A glutamate stands on a strand of NADH dehydrogenase [ubiquinone] 1 alpha subcomplex assembly factor 3, its charge flanked by valines and set beside a helix bearing phenylalanine and leucine. This surface of the amniote protein is the target for a nanobody of 121 residues. The structures and binding effects described here, however plausible, are computed predictions and have not been measured.

Target sequence: MFIEGYSTRGFTISGDVVVGPCAILPRSILQWNVGSHRDISHESLSLFRLLEPQIEILVLGTGDRVERLHPATLKQMRECGIAVEVQDTANACATFNFLMNERRMVAAGLIPPRGTYGV

Starting nanobody: QVQLQESGGGLVQPGGSLRLSCAASGFTISDYFMSWVRQAPGEGREWVSSIGSDSGITYYADSVKGRFTIARDNVKNTLYLLMDSLKSDDTAVYYCARGPFYGKHKDPAYWGQGTQVTVSS

Backbone model:
Amino acid sequence: MFIEGYSTRGFTISGDVVVGPCAILPRSILQWNVGSHRDISHESLSLFRLLEPQIEILVLGTGDRVERLHPATLKQMRECGIAVEVQDTANACATFNFLMNERRMVAAGLIPPRGTYGV
Amino acid sequence: QVQLQESGGGLVQPGGSLRLSCAASGFTISDYFMSWVRQAPGEGREWVSSIGSDSGITYYADSVKGRFTIARDNVKNTLYLLMDSLKSDDTAVYYCARGPFYGKHKDPAYWGQGTQVTVSS
């Protein structure tokens, strides 16, 4: 499962188009109820913590820029044994694809960028 | 302005060691996924090693696993590649890059100028 492209409207992932923010899980692609980096919380990340089998790494794409998340939110993920990579969405897409090529148990939560485009 | 400056390359005998450095300016190195990539004469670029941003998780190509160590110093804003047990096949220009590098996808937007490593008997 690889991210083929992104735009301000969403993502193309393994031939599927997802409009708006998305969550990429090991076996599924979902719309993600997160409109901006400010909506990323323990609640919005719960779907990643509840996965079976457990993921090793969560990649978060926060839009045009790397946006800092609340330290407590990151700590909660680490306490569950999940490493978190917070990046701008362009880099997050590339990092997710890299980790998939390395056959790591990875998931992603991605917010579309406002002013950048990628294939 | 984002800049990456590699150093520490040189001529070394097989089995030898080198430490490469990549001084970063214009951004905080721990905020980004960082990579080492190498290019031998007449060949394409080959991913060597990466380190995650906040996670600090390290990744290695099979060809260098167990011999190379990626590290960073957040105070000096510098990325390192510690190379042990060097082989002639490791001869290349080594680049520091901001972001992942893998196969057919876009090259990272920011690279250093590279540092030459030559392993010869």

In the starting model, the binder's CDR2 meets that glutamate, Glu85, with hydrogen bonds from Ser53 and Ser55. On the helix, target Phe98 is surrounded by binder Phe33, Trp47, Tyr59, Pro100 and Tyr102. Each variant is made from the best design so far, the incumbent, and compared with it.

## Variant 1: S53Y

S53Y puts a tyrosine in place of the CDR2 serine that hydrogen-bonds to target Glu85 through both backbone and side chain. The change is expected to reduce affinity sharply, and the starting design stays. No reliable binding arrangement emerges. A plausible inference is that the ring cannot fit where the loop runs so close to the target strand.

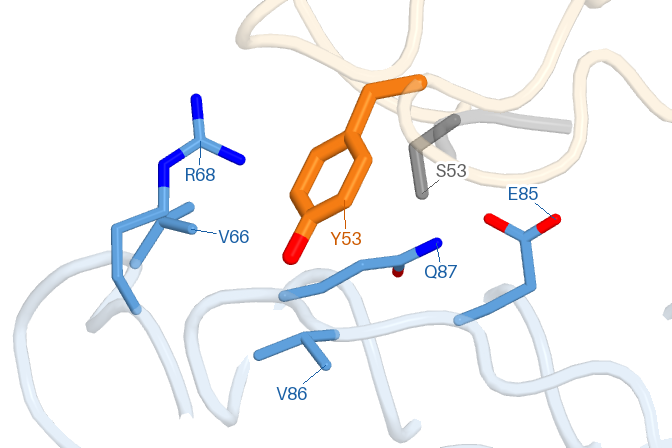
S53Y is shown with the old side chain in gray, the new one in orange, and target Val66, Arg68, Glu85, Val86 and Gln87 in blue. Throughout, dashed lines are the polar contacts of just the one model drawn; the text counts only contacts that most of the models share.

## Variant 2: G52H

The neighboring binder residue, Gly52, only grazes target Glu85, and G52H gives it an imidazole side chain. This variant underperforms badly in silico and is set aside. Its placement on the target is uncertain. Glycine may be valuable here for the space it leaves or the backbone shape it allows.

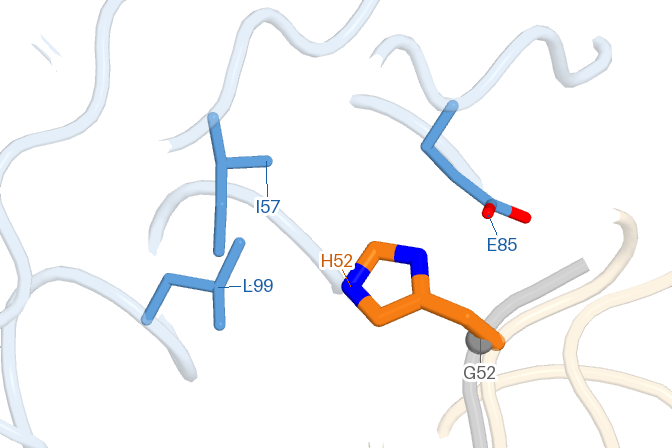
G52H is shown with target Ile57, Glu85 and Leu99.

## Variant 3: D54L and I57L

In CDR2, D54L replaces an aspartate in faint contact with target Leu74, Val84, Glu85 and Val86, while I57L reshapes a side chain resting on the target's own Ile57 and Ala83. The pair outperforms the starting design in silico, and both changes are carried forward.

Leu54 settles against target Leu74 and Val86, and Leu57 keeps its predecessor's partners. Exchanging a carboxylate for a hydrocarbon probably suits this nonpolar patch, since charges are costly to strip of water, but neither change is tested alone.

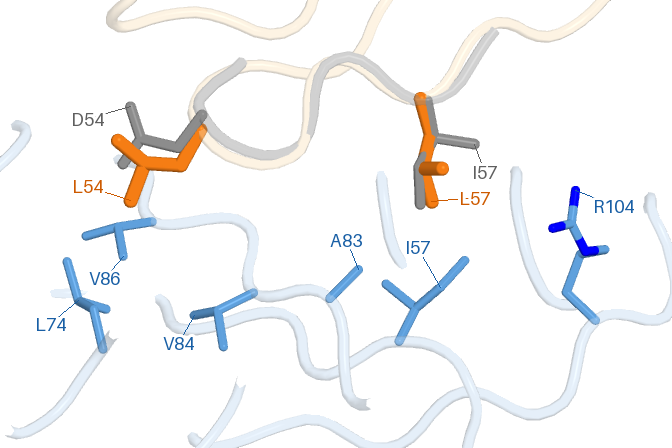
D54L and I57L appear among target Ile57, Leu74, Ala83, Val84 and Val86.

## Variant 4: G52H and Y102I

G52H, at the fringe of target Glu85, is now paired with Y102I in CDR3. The incumbent's Tyr102 lies against target Phe2 and Asn101 and hydrogen-bonds to the latter. Affinity is expected to be greatly reduced, so neither change is kept. The complex cannot be modelled with confidence. Because histidine alone already does badly, the effect of isoleucine remains unknown.

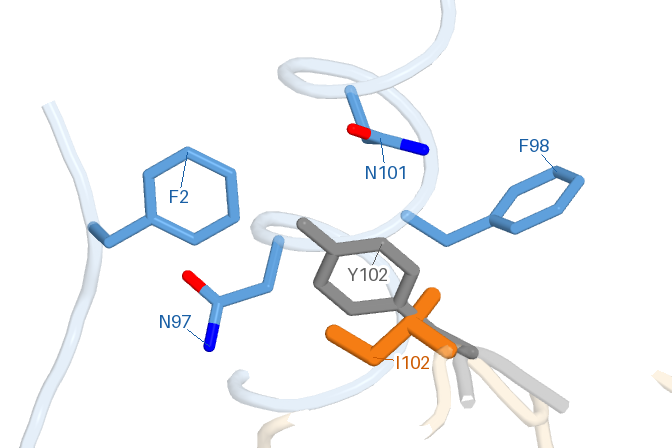
Y102I is shown beside target Phe2, Asn97, Phe98 and Asn101.

## Variant 5: S53R and H105S

S53R replaces the serine bonded to target Glu85. H105S shortens a CDR3 histidine that touches target Phe2 and Asn97 and hydrogen-bonds to that asparagine. The variant underperforms the incumbent by a wide margin in silico and is dropped, with no dependable structure to inspect. Arginine might seem a natural partner for glutamate, but its bulk may be the obstacle, as suspected for tyrosine. Losing the histidine could also contribute.

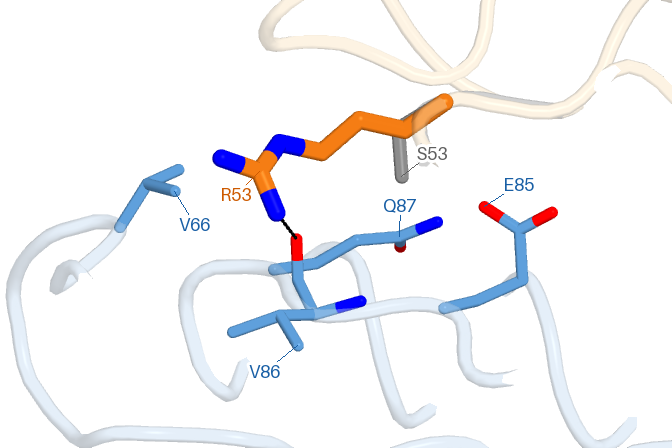
S53R is shown with target Val66, Glu85, Val86 and Gln87.

## Variant 6: L57F and P100L

L57F enlarges the binder leucine lying on target Ile57 and Ala83, and P100L replaces the CDR3 proline seated against Ala94, Thr95 and Phe98 of the target helix. Together they are expected to reduce affinity substantially, and the incumbent stands.

Phe57 retains only target Ile57, while Leu100 keeps the proline's partners. Nearby, binder Phe33 trades target Phe98 for Gln87, and binder Tyr102 loses its packing against target Asn101. The larger residues may disturb the fit around the helix, though their shares cannot be separated.

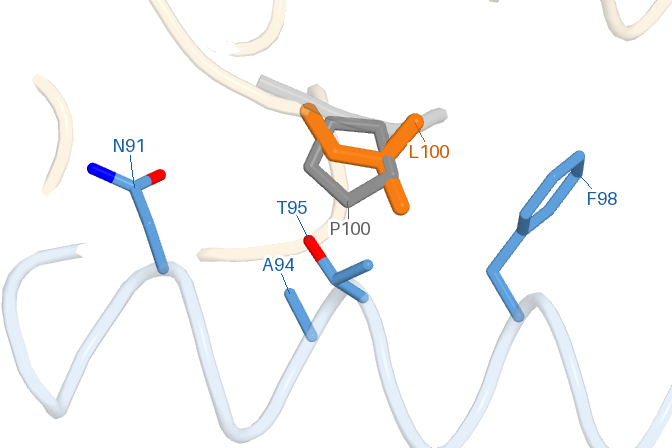
P100L appears against target Asn91, Ala94, Thr95 and Phe98.

## Variant 7: P100Q

P100Q alone puts a flexible, polar side chain where the proline meets target Ala94, Thr95 and Phe98. It underperforms in silico and is not retained.

Gln100 touches target Ala94 and makes a backbone hydrogen bond to Asn91, but gives up Thr95 and Phe98. Binder Phe33 again leaves Phe98 for Gln87. Target Glu102 gains a salt bridge with binder Lys65, along with the nearby like charge of binder Asp62. The new polar contacts apparently do not repay the lost covering of Phe98.

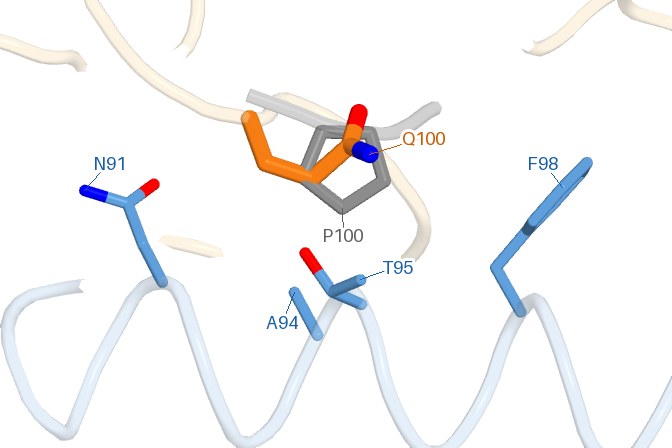
P100Q is shown with target Asn91, Ala94, Thr95 and Phe98.

## Variant 8: S55Y and P100N

S55Y replaces a CDR2 serine hydrogen-bonded to target Glu85, and P100N removes the proline from target Ala94, Thr95 and Phe98. The combination is expected to reduce affinity, leaving the incumbent in place.

The nanobody shifts on the target. Tyr55 hydrogen-bonds to the backbone of target Leu74 and leans on Arg78 and Val84, while Asn100 makes only a backbone hydrogen bond to target Asn91. Binder Phe33 loses Phe98, and the Ser53 side chain turns from Glu85 to the target backbone at Val86. The retreat from the helix resembles that of P100Q and may explain the loss, although this pair alone cannot establish it.

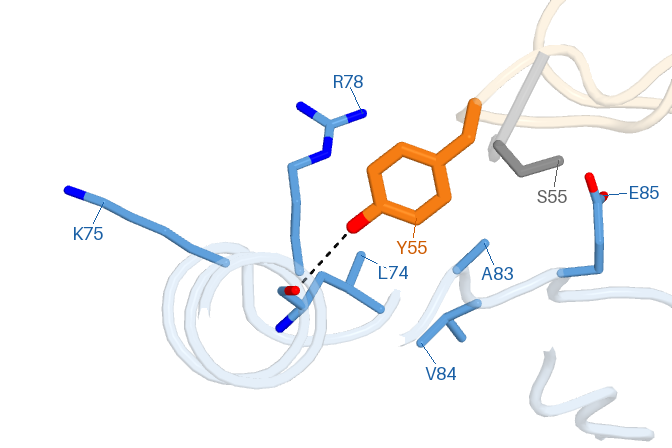
S55Y is shown among target Leu74, Arg78, Val84 and Glu85.

## Variant 9: Y59N

Binder Tyr59, in CDR2, rests against target Phe98 and Leu99. Y59N exchanges its ring for a short amide. In silico the variant underperforms severely, and the tyrosine stays. No trustworthy pose is found, but asparagine is probably too short and too polar to cover these hydrophobic helix residues.

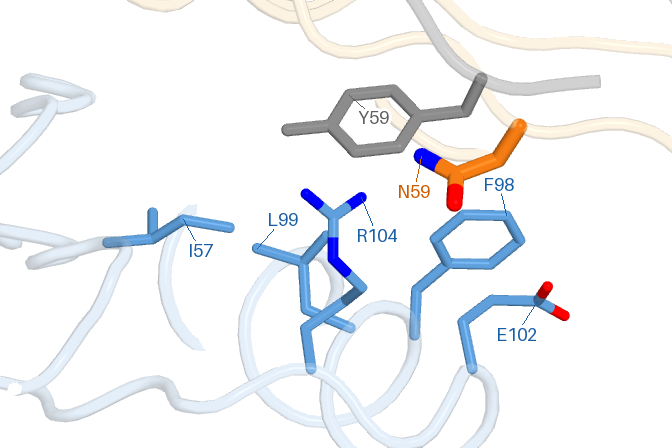
Y59N appears with target Ile57, Phe98, Leu99 and Glu102.

## Variant 10: S55Y

S55Y is now made by itself, replacing the serine that bonds to target Glu85 while leaving binder Pro100 intact. It is expected to enhance affinity and joins the incumbent.

Tyr55 lies on target Leu74 and Val86 and hydrogen-bonds to the backbone of Leu69. Binder Asp31 gains contact with target Val66, Tyr32 with Asn91, and Ser53 with the Val86 backbone. In exchange, binder Leu54 loses target Leu74, Leu57 loses Ile57, and Pro100 loses Thr95. Tyrosine plausibly suits the site because its ring covers a nonpolar patch while its hydroxyl reaches a polar backbone group. The comparison also points to P100N as the liability in variant 8.

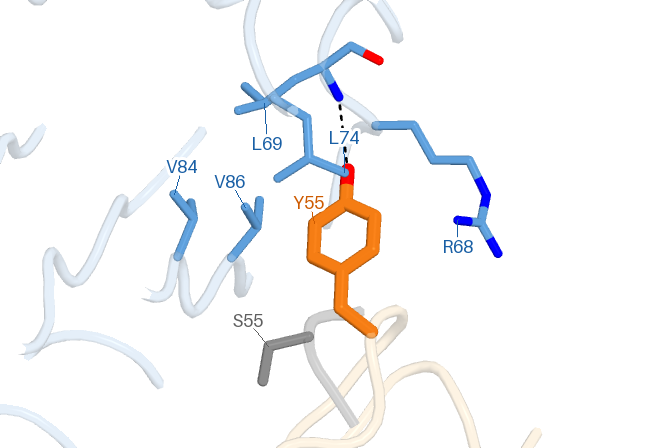
S55Y is shown near target Leu69, Leu74 and Val86, with the old binder laid onto the new pose.

## Variant 11: P100L and H105V

Within CDR3, P100L replaces the proline now touching target Ala94 and Phe98, and H105V replaces a histidine that no longer has a consistent target partner. The variant underperforms heavily in silico and is discarded. Its pose is too uncertain for contacts to explain the result. Losing proline fits the earlier pattern, but valine could also alter the loop's shape.

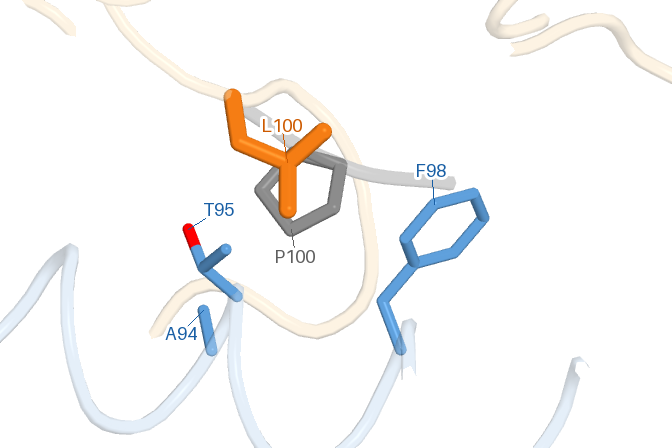
P100L is shown beside target Ala94, Thr95 and Phe98.

## Variant 12: S53W

Binder Ser53 now hydrogen-bonds to target Glu85 and to the backbone of Val86. S53W substitutes the largest side chain. A steep reduction in affinity is expected, and the incumbent is unchanged. As with tyrosine and arginine here, no convincing complex forms in the model, which strengthens the inference that room is limited.

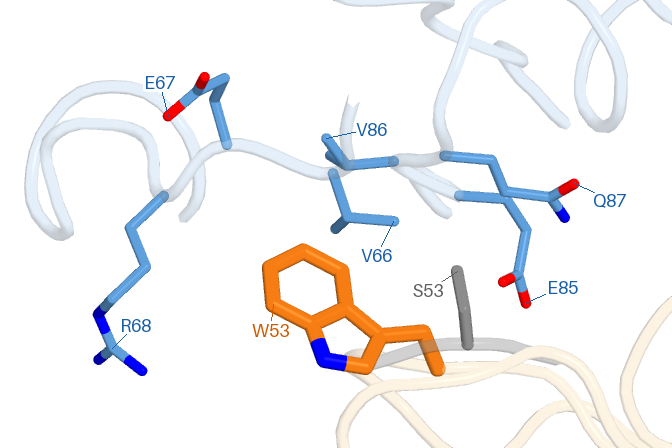
S53W appears among target Val66, Arg68, Glu85, Val86 and Gln87.

## Variant 13: S53A

S53A removes only the hydroxyl through which that serine bonds to target Glu85 and the Val86 backbone. The variant outperforms the incumbent in silico and takes its place.

Ala53 keeps the backbone hydrogen bond to Glu85, while the side-chain bonds disappear. The contacts alone do not explain the gain. Perhaps the hydroxyl's bonds fail to repay the cost of taking it out of water, whereas a methyl group fits the same small space cheaply.

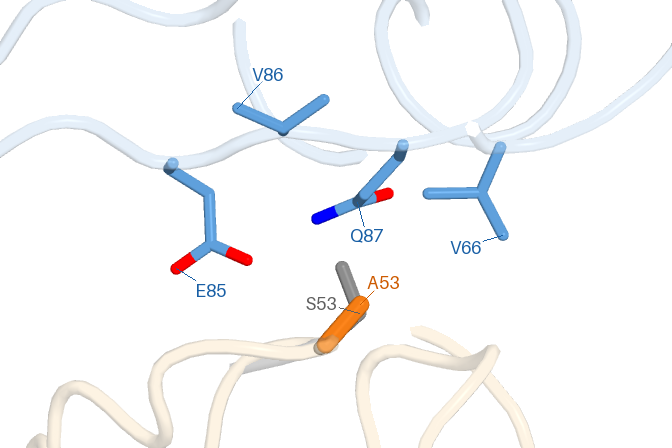
S53A is shown with target Val66, Glu85, Val86 and Gln87.

## Variant 14: G52P

G52P puts a rigid ring at the binder glycine that skims target Glu85. This change is expected to reduce affinity greatly and is not adopted.

Pro52 makes fuller contact with Glu85, but binder Asp31 and Leu54 both lose target Val66, and binder Tyr32 loses Asn91. Proline's bulk or restricted backbone may distort the loop, gaining a local contact at the expense of the wider fit.

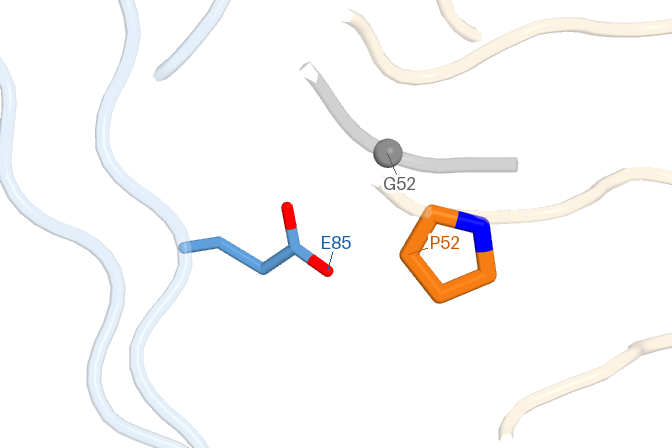
G52P is shown next to target Glu85.

## Variant 15: Y55W and Y102W

Y55W replaces the binder tyrosine that covers target Leu74 and Val86 and bonds to the Leu69 backbone. Y102W replaces the one lying along target Asn97, Phe98 and Asn101. The pair underperforms by a large margin in silico, so both tyrosines remain.

The nanobody moves, and Trp55 lands on target Arg78 and Ala83 without the Leu69 bond. Trp102 touches target Phe2, Asn97 and Phe98. Among other rearrangements, binder Asp31 and Leu54 lose target Val66, while binder Tyr32 moves there from Asn91. The larger rings may not fit the tyrosines' sites, but neither can be blamed individually.

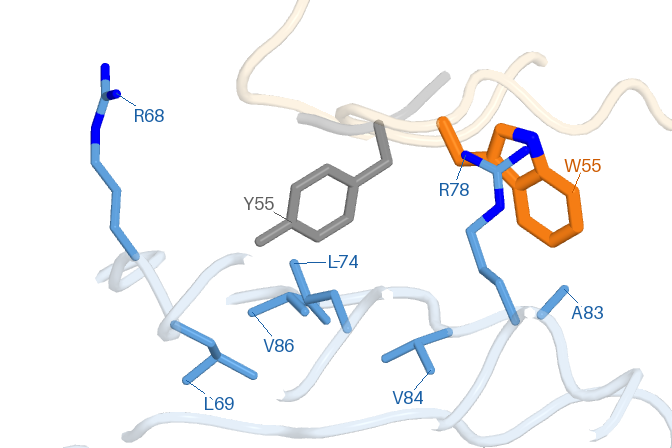
Y55W appears with target Leu69, Leu74, Arg78, Ala83 and Val86.

## Variant 16: G52R

G52R introduces a long, positively charged side chain at the binder glycine bordering target Glu85. Affinity is expected to be much reduced, and the glycine is kept. The model offers no settled pose. Histidine, proline and arginine all fare poorly here, suggesting that space or backbone freedom matters more than complementary charge.

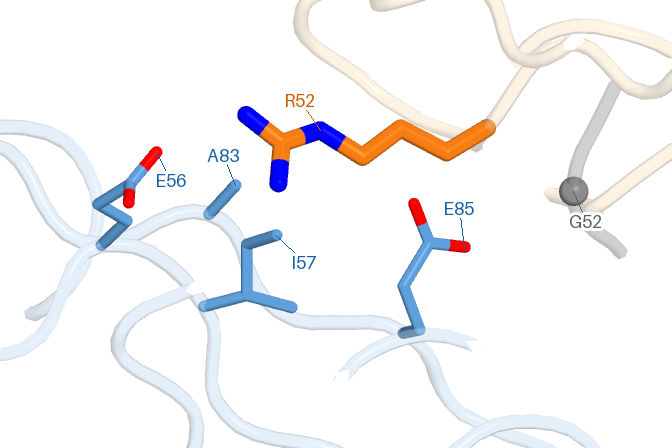
G52R is shown with target Glu56, Ile57, Ala83 and Glu85.

## The resulting design

The best design is variant 13, carrying S53A, D54L, S55Y and I57L. It far outperforms the starting nanobody in silico, and its interface is predicted with confidence.

Final sequence: QVQLQESGGGLVQPGGSLRLSCAASGFTISDYFMSWVRQAPGEGREWVSSIGALYGLTYYADSVKGRFTIARDNVKNTLYLLMDSLKSDDTAVYYCARGPFYGKHKDPAYWGQGTQVTVSS

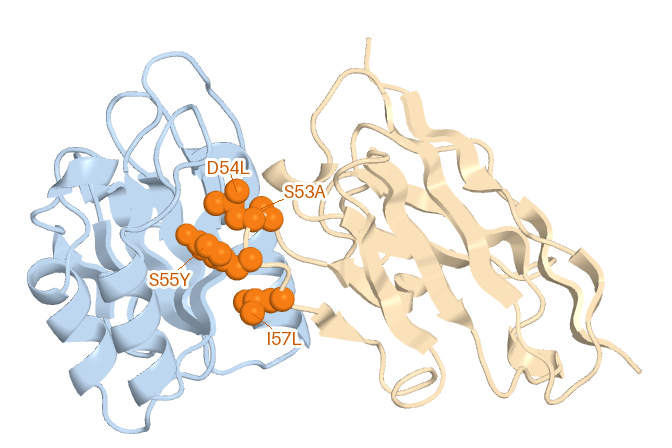
The whole final complex is shown with the target in pale blue, the binder in pale orange, and the side chains that differ from the start as orange spheres.

At target Glu85, the predictions favor small binder residues: glycine at 52, and alanine at 53 with its backbone hydrogen bond. Beside them they favor larger, mostly nonpolar side chains. Leu54 meets target Val66, Arg68 and Val86, and Leu57 meets Ala83 and Glu85, although these leucines are supported only as a pair. Tyr55 covers target Leu74 and Val86 while bonding to the Leu69 backbone.

Toward the target helix, the predictions favor keeping binder Tyr59, which links Glu85 with Leu99, and the compact Pro100 against Ala94 and Phe98. Binder Phe33, Trp47 and Tyr102 complete the aromatic surround of Phe98, though none is tested alone. The changes to avoid, as modelled, are bulk at 52 or 53 even when it offers an opposite charge, proline at 52, a short amide at 59, polar replacements for Pro100, and tryptophans at 55 and 102 together. Leucine at 100 is also disfavored in both combinations tried.